The target is a glutamine amidotransferase domain-containing protein from Campylobacter.

Target sequence: MKVGVISKLIKSSYGETMQAIDLRFCPILEQNGFKTNLLIYGKTPNLKELDAVIISGGNDLNSLISNDINAARDEFETIVLNECLKLNLPILGICKGAQSLANILGAKFKKIDNHVGVHEILWRNGKKFEVNSYHNWAIEYNLNGEILATSSDNTVEAFINNDKKIIGAMWHFEREETLSAASKEIFKIFKELK

Starting nanobody, numbered sequentially: QVQLVESGGGSVQAGGSLRLSCAASGSIDSIDAMGWYRQAPGKQRELVAAIADEGFANYADFVKGRFTISRDNAKNTVYLQMNSLKPEDTAVYYCKAFSLSYSRGGRLEGYWGQGTQVTVSS

The predicted pose of the binder on its target:
């Protein structure tokens, strides 16, 4: 499954804007049946050659924390995701990427003060999993889609919209020592959107 | 080859409202997204809001629900409804339009308007 990957943006100590991705992100995806192709900021991507797009974590929504790099990431995502919707390409968002997709689905966000590295999520079928995440902003239940998983504080941890072929997860699969059952389920569902 | 015509700028008292419009015309076949940026004197140009052709929008944090971006795709026109204006909103507001077509060496195309002044008095 050939996937385009949207990376995060960072500033160097000299003020240079750079693309960055956790070194674990693409190798884990390739071990799980994806052929990764990093998308280049400022270059027109050939999305017709792709089966899907995956949006990495990192950065913040510019609506929550405004700065030059968050704005630049949101701008690029807006253009790429607009074309994905037109082409009916599946889209998976991770952490910040999930928040971008939740925004497309009309979600609102609330600030949360409690951050946990490892916390329990509840799948809609009643199964419980442990995930590792960190975020200051939770997705509220008012998105246009199905809730796949929640946390104990009643925040959305994973969601899907089958019509738009959108799936999001708030945890970082790339930080797991061994790919969790929750992350494997996300990949399975994402492949089925193809 | 793409022209952006902005209107609706002007002077208003704090707490007031303005509605900005930006119409795109020219040789572009389609526009994938349009947005509003602003620049105050001595400051960097910053994103205010952007909207995709498919209708989803992004805002800067300082908007805090005071502004609403909208788009009429049939007219290639974007609007910015600006409510509860503050003196800090004083700036030149620029429209930007994007096309995701292959053009000019595979680079994303971006087109800028000339800008419209918004002045908010305390």
């Amino acid at each position: 499954m050939k996937v385009g990957v949207i990376s995060k943006l960072i500033k160097s100590s000299y003020g240079e804007t750079m693309q960055a991705i956790d070194l674990r992100f693409c190798p884990i995806l390739e071990q799980n049946g994806f052929k990764t192709n990093l998308l280049i900021y400022g270059k027109t991507p050939n999305l017709k050659e792709l089966d899907a797009v995956i949006i990495s974590g990192g950065n913040d929504l510019n609506s929550l924390i405004s700065n030059d790099i968050n704005a630049a990431r949101d701008e690029f995502e807006t253009i790429v995701l607009n074309e994905c919707l037109k082409l009916n390409l599946p889209i998976l968002g991770i952490c910040k990427g999930a928040q971008s997709l939740a925004n497309i689905l009309g979600a609102k966000f609330k600030k949360i003060d409690n951050h946990v590295g490892v916390h329990e999520i509840l799948w809609r079928n009643g199964k419980k999993f442990e995930v590792n995440s960190y975020h200051n902003w939770a997705i509220e239940y008012n998105l246009n889609g199905e809730i796949l998983a929640t946390s104990s504080d009643n925040t959305v941890e994973a969601f899907i919209n089958n019509d738009k072929k959108i799936i999001g997860a708030m945890w970082h699969f790339e930080r797991e020592e061994t790919l969790s059952a929750a992350s494997k389920e996300i990949f399975k569902i994402f492949k089925e959107l193809k | 080859q793409v022209q952006l015509v902005e209107s609706g700028g002007g002077s208003v008292q704090a707490g007031g409202s303005l509605r900005l419009s930006c119409a795109a015309s020219g040789s572009i076949d389609s526009i994938d997204a349009m947005g509003w940026y602003r620049q105050a004197p001595g400051k960097q140009r910053e994103l205010v809001a952007a909207i995709a052709d498919e209708g989803f929008a992004n805002y800067a944090d300082f908007v805090k629900g005071r502004f609403t971006i909208s788009r009429d795709n049939a007219k290639n026109t974007v609007y910015l409804q600006m409510n509860s204006l503050k003196p800090e909103d004083t700036a030149v507001y620029y429209c930007k339009a994007f096309s995701l077509s292959y053009s000019r060496g595979g680079r994303l195309e971006g087109y800028w308007g000339q800008g419209t002044q918004v002045t908010v008095s305390s």

Every structure and binding outcome described here is computed rather than measured.

## Round 1: positions 56, 57 and 100

Mutating F to Y at position 56, A to T at 57 and L to R at 100 makes predicted binding much weaker. In the baseline, the nanobody's F56 lies against target T78, L81, N82, L85 and I104, A57's backbone bonds to target N103, and L100 touches target T44, I79 and E83. Added polarity may suit these partly hydrophobic patches poorly, but the variant has no reliable placement and the mutations cannot be separated.

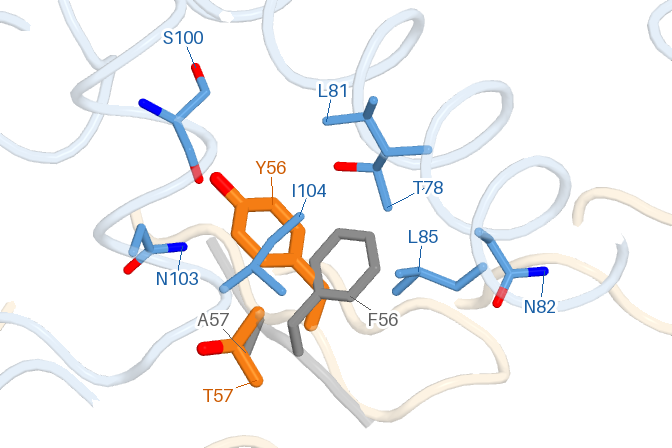
Mutations at 56 and 57 overlaid on the baseline pose near target L81, L85 and I104 (old side chains gray, new orange, target blue). These views use one predicted model apiece and draw its polar contacts as dashes; the text counts only contacts that most of the models share.

## Round 2: position 101

S to T at position 101, in CDR3, gives a far poorer predicted binder, with no dependable pose. The serine only grazes target T44, so contacts do not explain the loss.

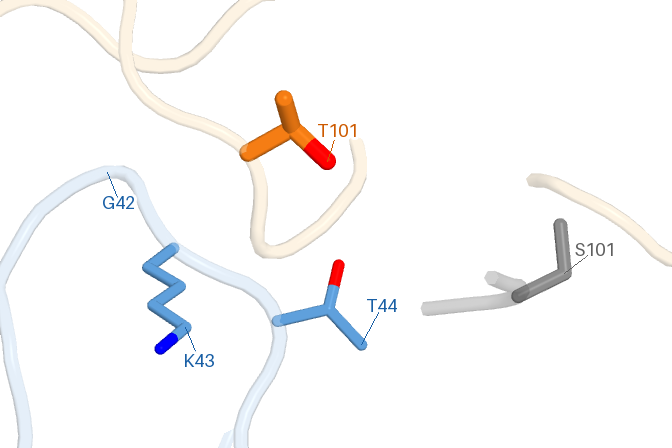
Threonine replacing serine 101, overlaid on the baseline pose near target G42, K43 and T44.

## Round 3: position 98

With F to N at position 98, predicted binding is stronger, and this becomes the baseline. Phenylalanine touches target E75 and I79, whereas asparagine touches only I79, and the nanobody's D32 gains packing against target N82. A polar side chain may be a better neighbour for the charged E75.

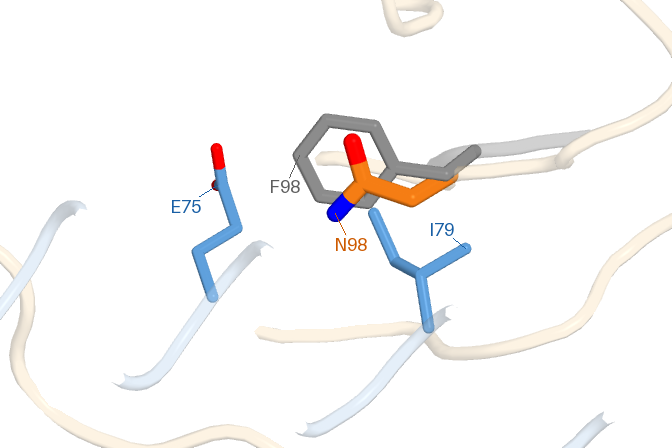
Asparagine replacing phenylalanine 98 beside target E75 and I79.

## Round 4: position 98

N to S at position 98 leaves predicted binding essentially unchanged. Both small polar residues rest on target I79, suggesting that the amide is dispensable. Asparagine stays.

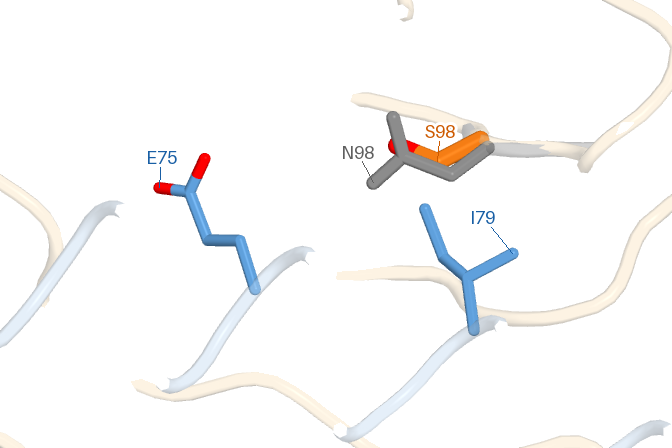
Serine replacing asparagine 98 beside target E75 and I79.

## Round 5: position 32

The variant with D to F at position 32, in CDR1, is expected to be a much weaker binder. Aspartate touches target I79 and hydrogen-bonds to N82, despite lying near the like-charged E83. No convincing complex emerges with phenylalanine, perhaps because its ring is too bulky.

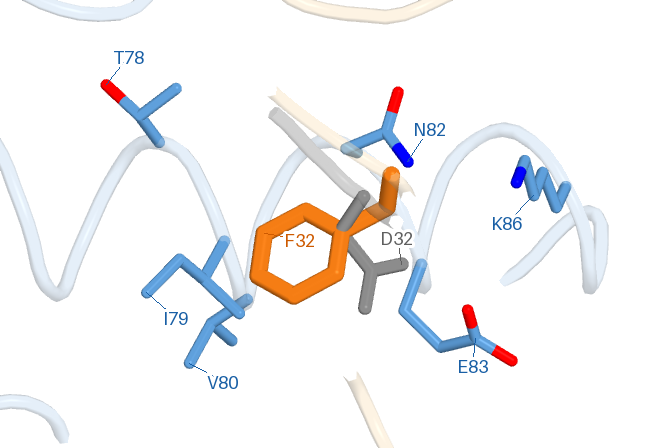
Phenylalanine replacing aspartate 32, overlaid on the baseline pose near target I79, N82 and E83.

## Round 6: position 54

E to L at position 54, in CDR2, yields a better predicted binder and is carried forward. Both residues touch target N82, L85 and K86 and bond to N82 through their backbone. Leucine plausibly offers a better match for L85 and the aliphatic stem of K86, without a charge to desolvate.

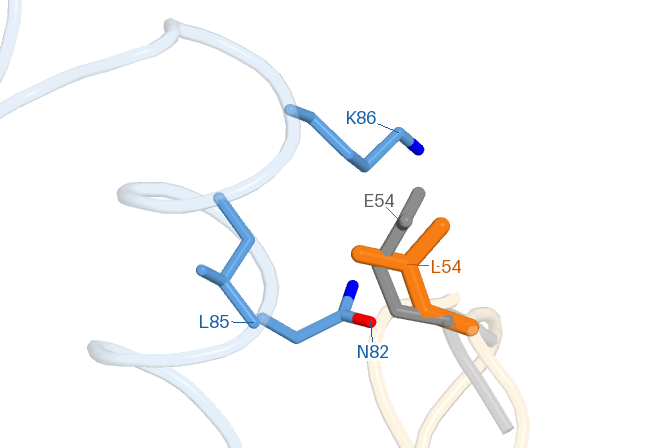
Leucine replacing glutamate 54 against target N82, L85 and K86.

## Round 7: positions 32, 33 and 53

Combining D to P at position 32, A to L at 33 and D to E at 53 makes predicted binding stronger, and all three enter the baseline. Proline trades hydrogen bonds to target N82 for packing on I79 and N82, and removes a negative charge near E83. Leucine reaches target E75, T78 and I79, where alanine makes little contact. Glutamate keeps the salt bridge to target K86 and adds packing there and another hydrogen bond to N82, though it sits near E83. Any of these could account for the gain.

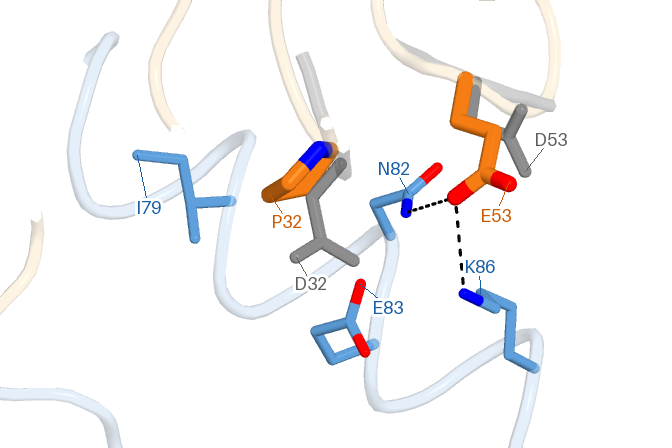
Mutations at 32 and 53 beside target I79, N82, E83 and K86.

## Round 8: position 98

After N to H at position 98, predicted binding is comparable, and asparagine is retained. Histidine keeps the contact with target I79 and adds packing and a hydrogen bond to E75, without evident benefit. Polarity, which it shares with asparagine and serine, may matter more here than additional contacts.

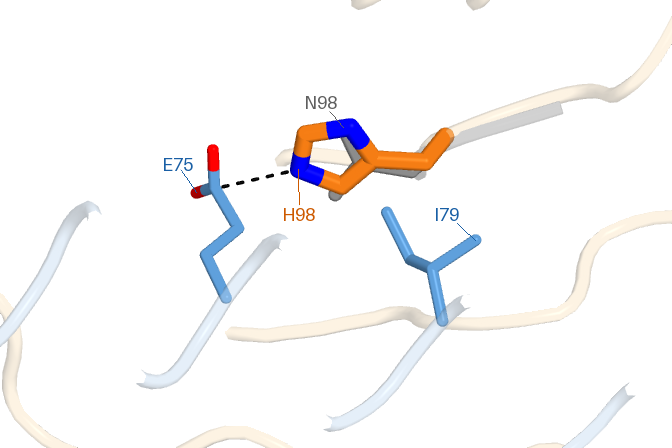
Histidine replacing asparagine 98 beside target E75 and I79.

## Round 9: position 100

L to A at position 100 is expected to produce a weaker binder and is not kept. Leucine spans target T44 and E83, while alanine only brushes T44. The nanobody's P32 and E53 also lose some contact with the target, so leucine may both fill space and steady the neighbouring loops.

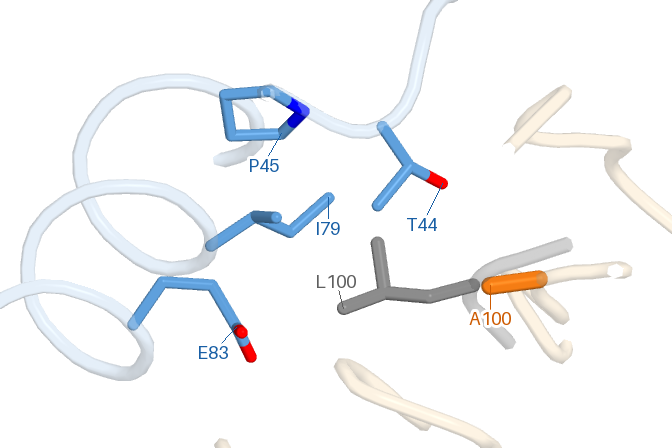
Alanine replacing leucine 100 near target T44, I79 and E83.

## Round 10: positions 33, 57 and 108

With L to F at position 33, A to S at 57 and L to N at 108, predicted binding is about the same, so the baseline stands. Phenylalanine keeps leucine's target partners, and serine's backbone bonds to target N103. Asparagine loses packing on target F76 and I79 and exchanges a backbone bond to G42 for one to T44. Gains and losses may cancel.

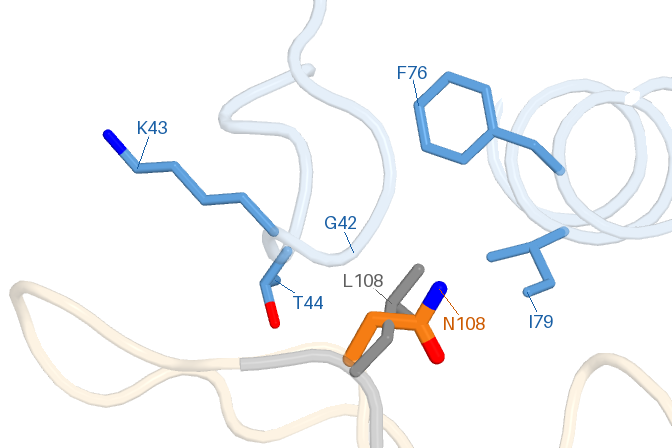
Asparagine replacing leucine 108 near target G42, K43, T44, F76 and I79.

## Round 11: position 105

G to Y at position 105 gives a poorer predicted binder, which is set aside. Neither residue touches the target consistently, yet the nanobody shifts, and its Y37 exchanges a hydrogen bond to target E75 for one to N62. Glycine may permit a CDR3 shape that tyrosine disfavors.

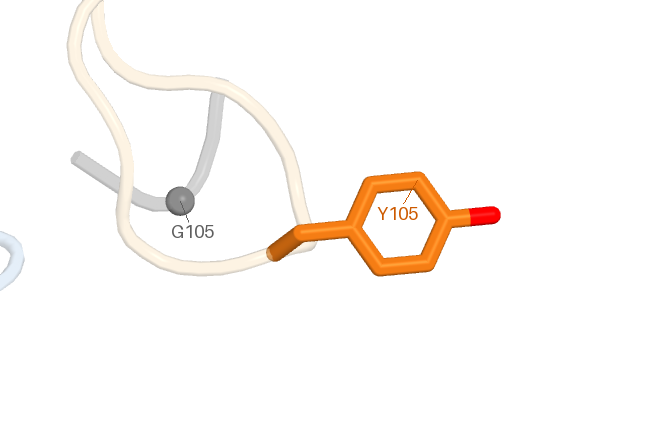
Tyrosine replacing glycine 105, with the baseline nanobody overlaid on the variant's pose.

## Round 12: position 59

Y to Q at position 59 has little effect on predicted binding and is not adopted. Both residues only skim target N62 and S63, consistent with a peripheral role, although the nanobody's N58 loses its hydrogen bond to target T78.

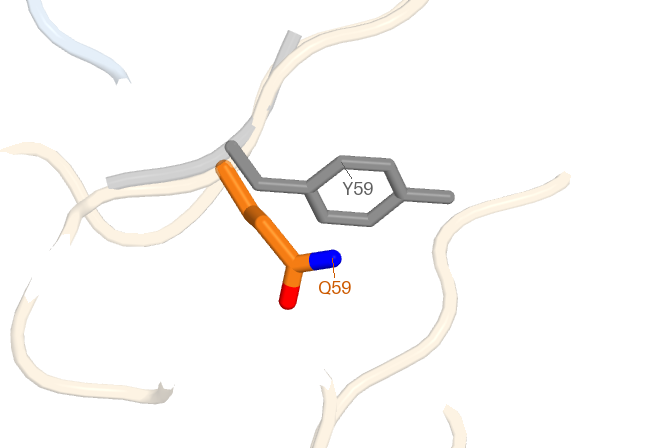
Glutamine replacing tyrosine 59, with no target residue close enough to show.

## Round 13: positions 33, 56 and 57

Following L to R at position 33, F to R at 56 and A to L at 57, predicted binding is far weaker, and the model cannot place the nanobody reliably. The arginines replace residues covering target I79, L81, L85 and I104, where burying charge would be costly. The leucine, near target N103, could also contribute.

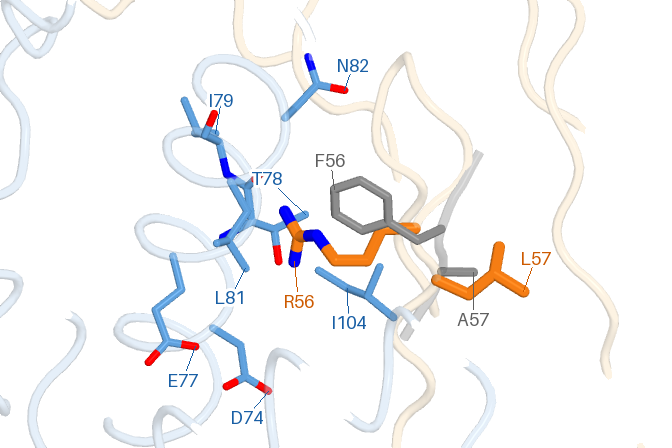
Mutations at 56 and 57 overlaid on the baseline pose near target T78, L81, N82 and I104.

## Round 14: positions 53, 100 and 106

E to L at position 53, L to K at 100 and G to D at 106 together give a much poorer predicted binder. The pose shifts, and leucine cannot keep glutamate's salt bridge to target K86. Lysine makes a backbone bond to target T44 but loses the packing on T44 and E83, while aspartate loses glycine's backbone bonds to T44. The individual costs are unresolved.

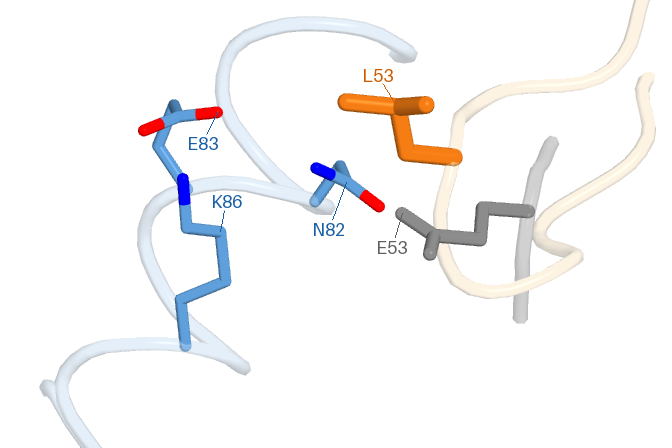
Leucine replacing glutamate 53 near target N82, E83 and K86.

## Round 15: positions 52, 100 and 106

The combination of A to Y at position 52, L to D at 100 and G to T at 106 is expected to be a far weaker binder. With no trustworthy pose, the causes are conjectural. Tyrosine could crowd target N82, where alanine sits, aspartate could repel target E83, and threonine could distort the backbone that bonds to target T44.

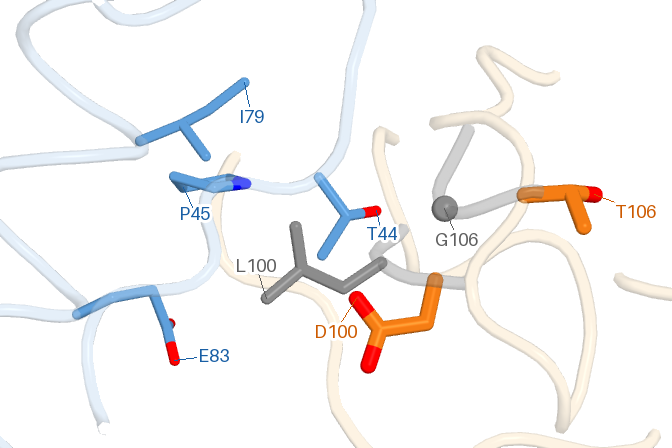
Mutations at 100 and 106 overlaid on the baseline pose near target T44, I79 and E83.

## Round 16: position 101

Predicted binding is weaker with S to L at position 101, so serine remains. Its backbone bonds to target T44 in this baseline, whereas leucine makes no lasting contact. Taken with the threonine result, this suggests that the loop prefers a small, unbranched residue.

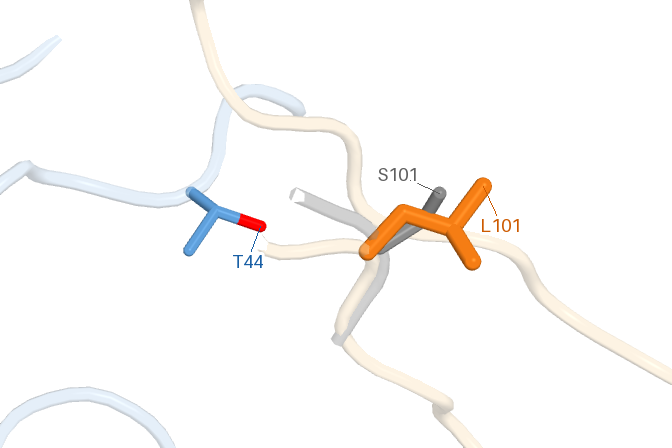
Leucine replacing serine 101 near target T44.

## What the target favors

The best design comes from round 7 and carries P32, L33, E53, L54 and N98. It is expected to be a much stronger binder than the starting nanobody.

Final sequence: QVQLVESGGGSVQAGGSLRLSCAASGSIDSIPLMGWYRQAPGKQRELVAAIAELGFANYADFVKGRFTISRDNAKNTVYLQMNSLKPEDTAVYYCKANSLSYSRGGRLEGYWGQGTQVTVSS

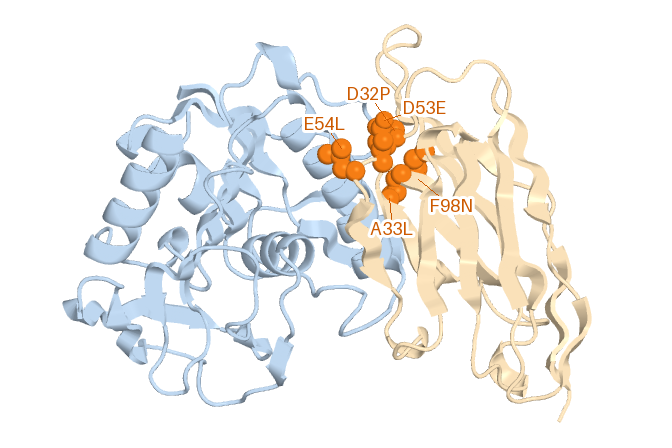
The final complex, with the target pale blue, the nanobody pale orange and mutated side chains as orange spheres.

Along the target helix from E75 to K86, the predictions favor hydrophobic cover with polar anchors. The nanobody's P32 and L33 cover target I79, L54 meets L85, and F56 spans L81, L85 and I104. Its E53 pairs with target K86, while K96 and Y37 engage target E75. Position 98 does better with a polar residue than with phenylalanine. Farther out, the nanobody's D61 hydrogen-bonds to target S66.

At the target's G42 to T44 loop, the predictions favor preserving the backbone bonds from CDR3, with leucine at 100, serine at 101 and glycine at 105 and probably 106. They disfavor phenylalanine at 32, alanine at 100, branched residues at 101 and tyrosine at 105. Charges at 33, 56, 100 and 106, leucine at 53 and tyrosine at 52 or 56 also look unfavorable, although these are tested only in combination.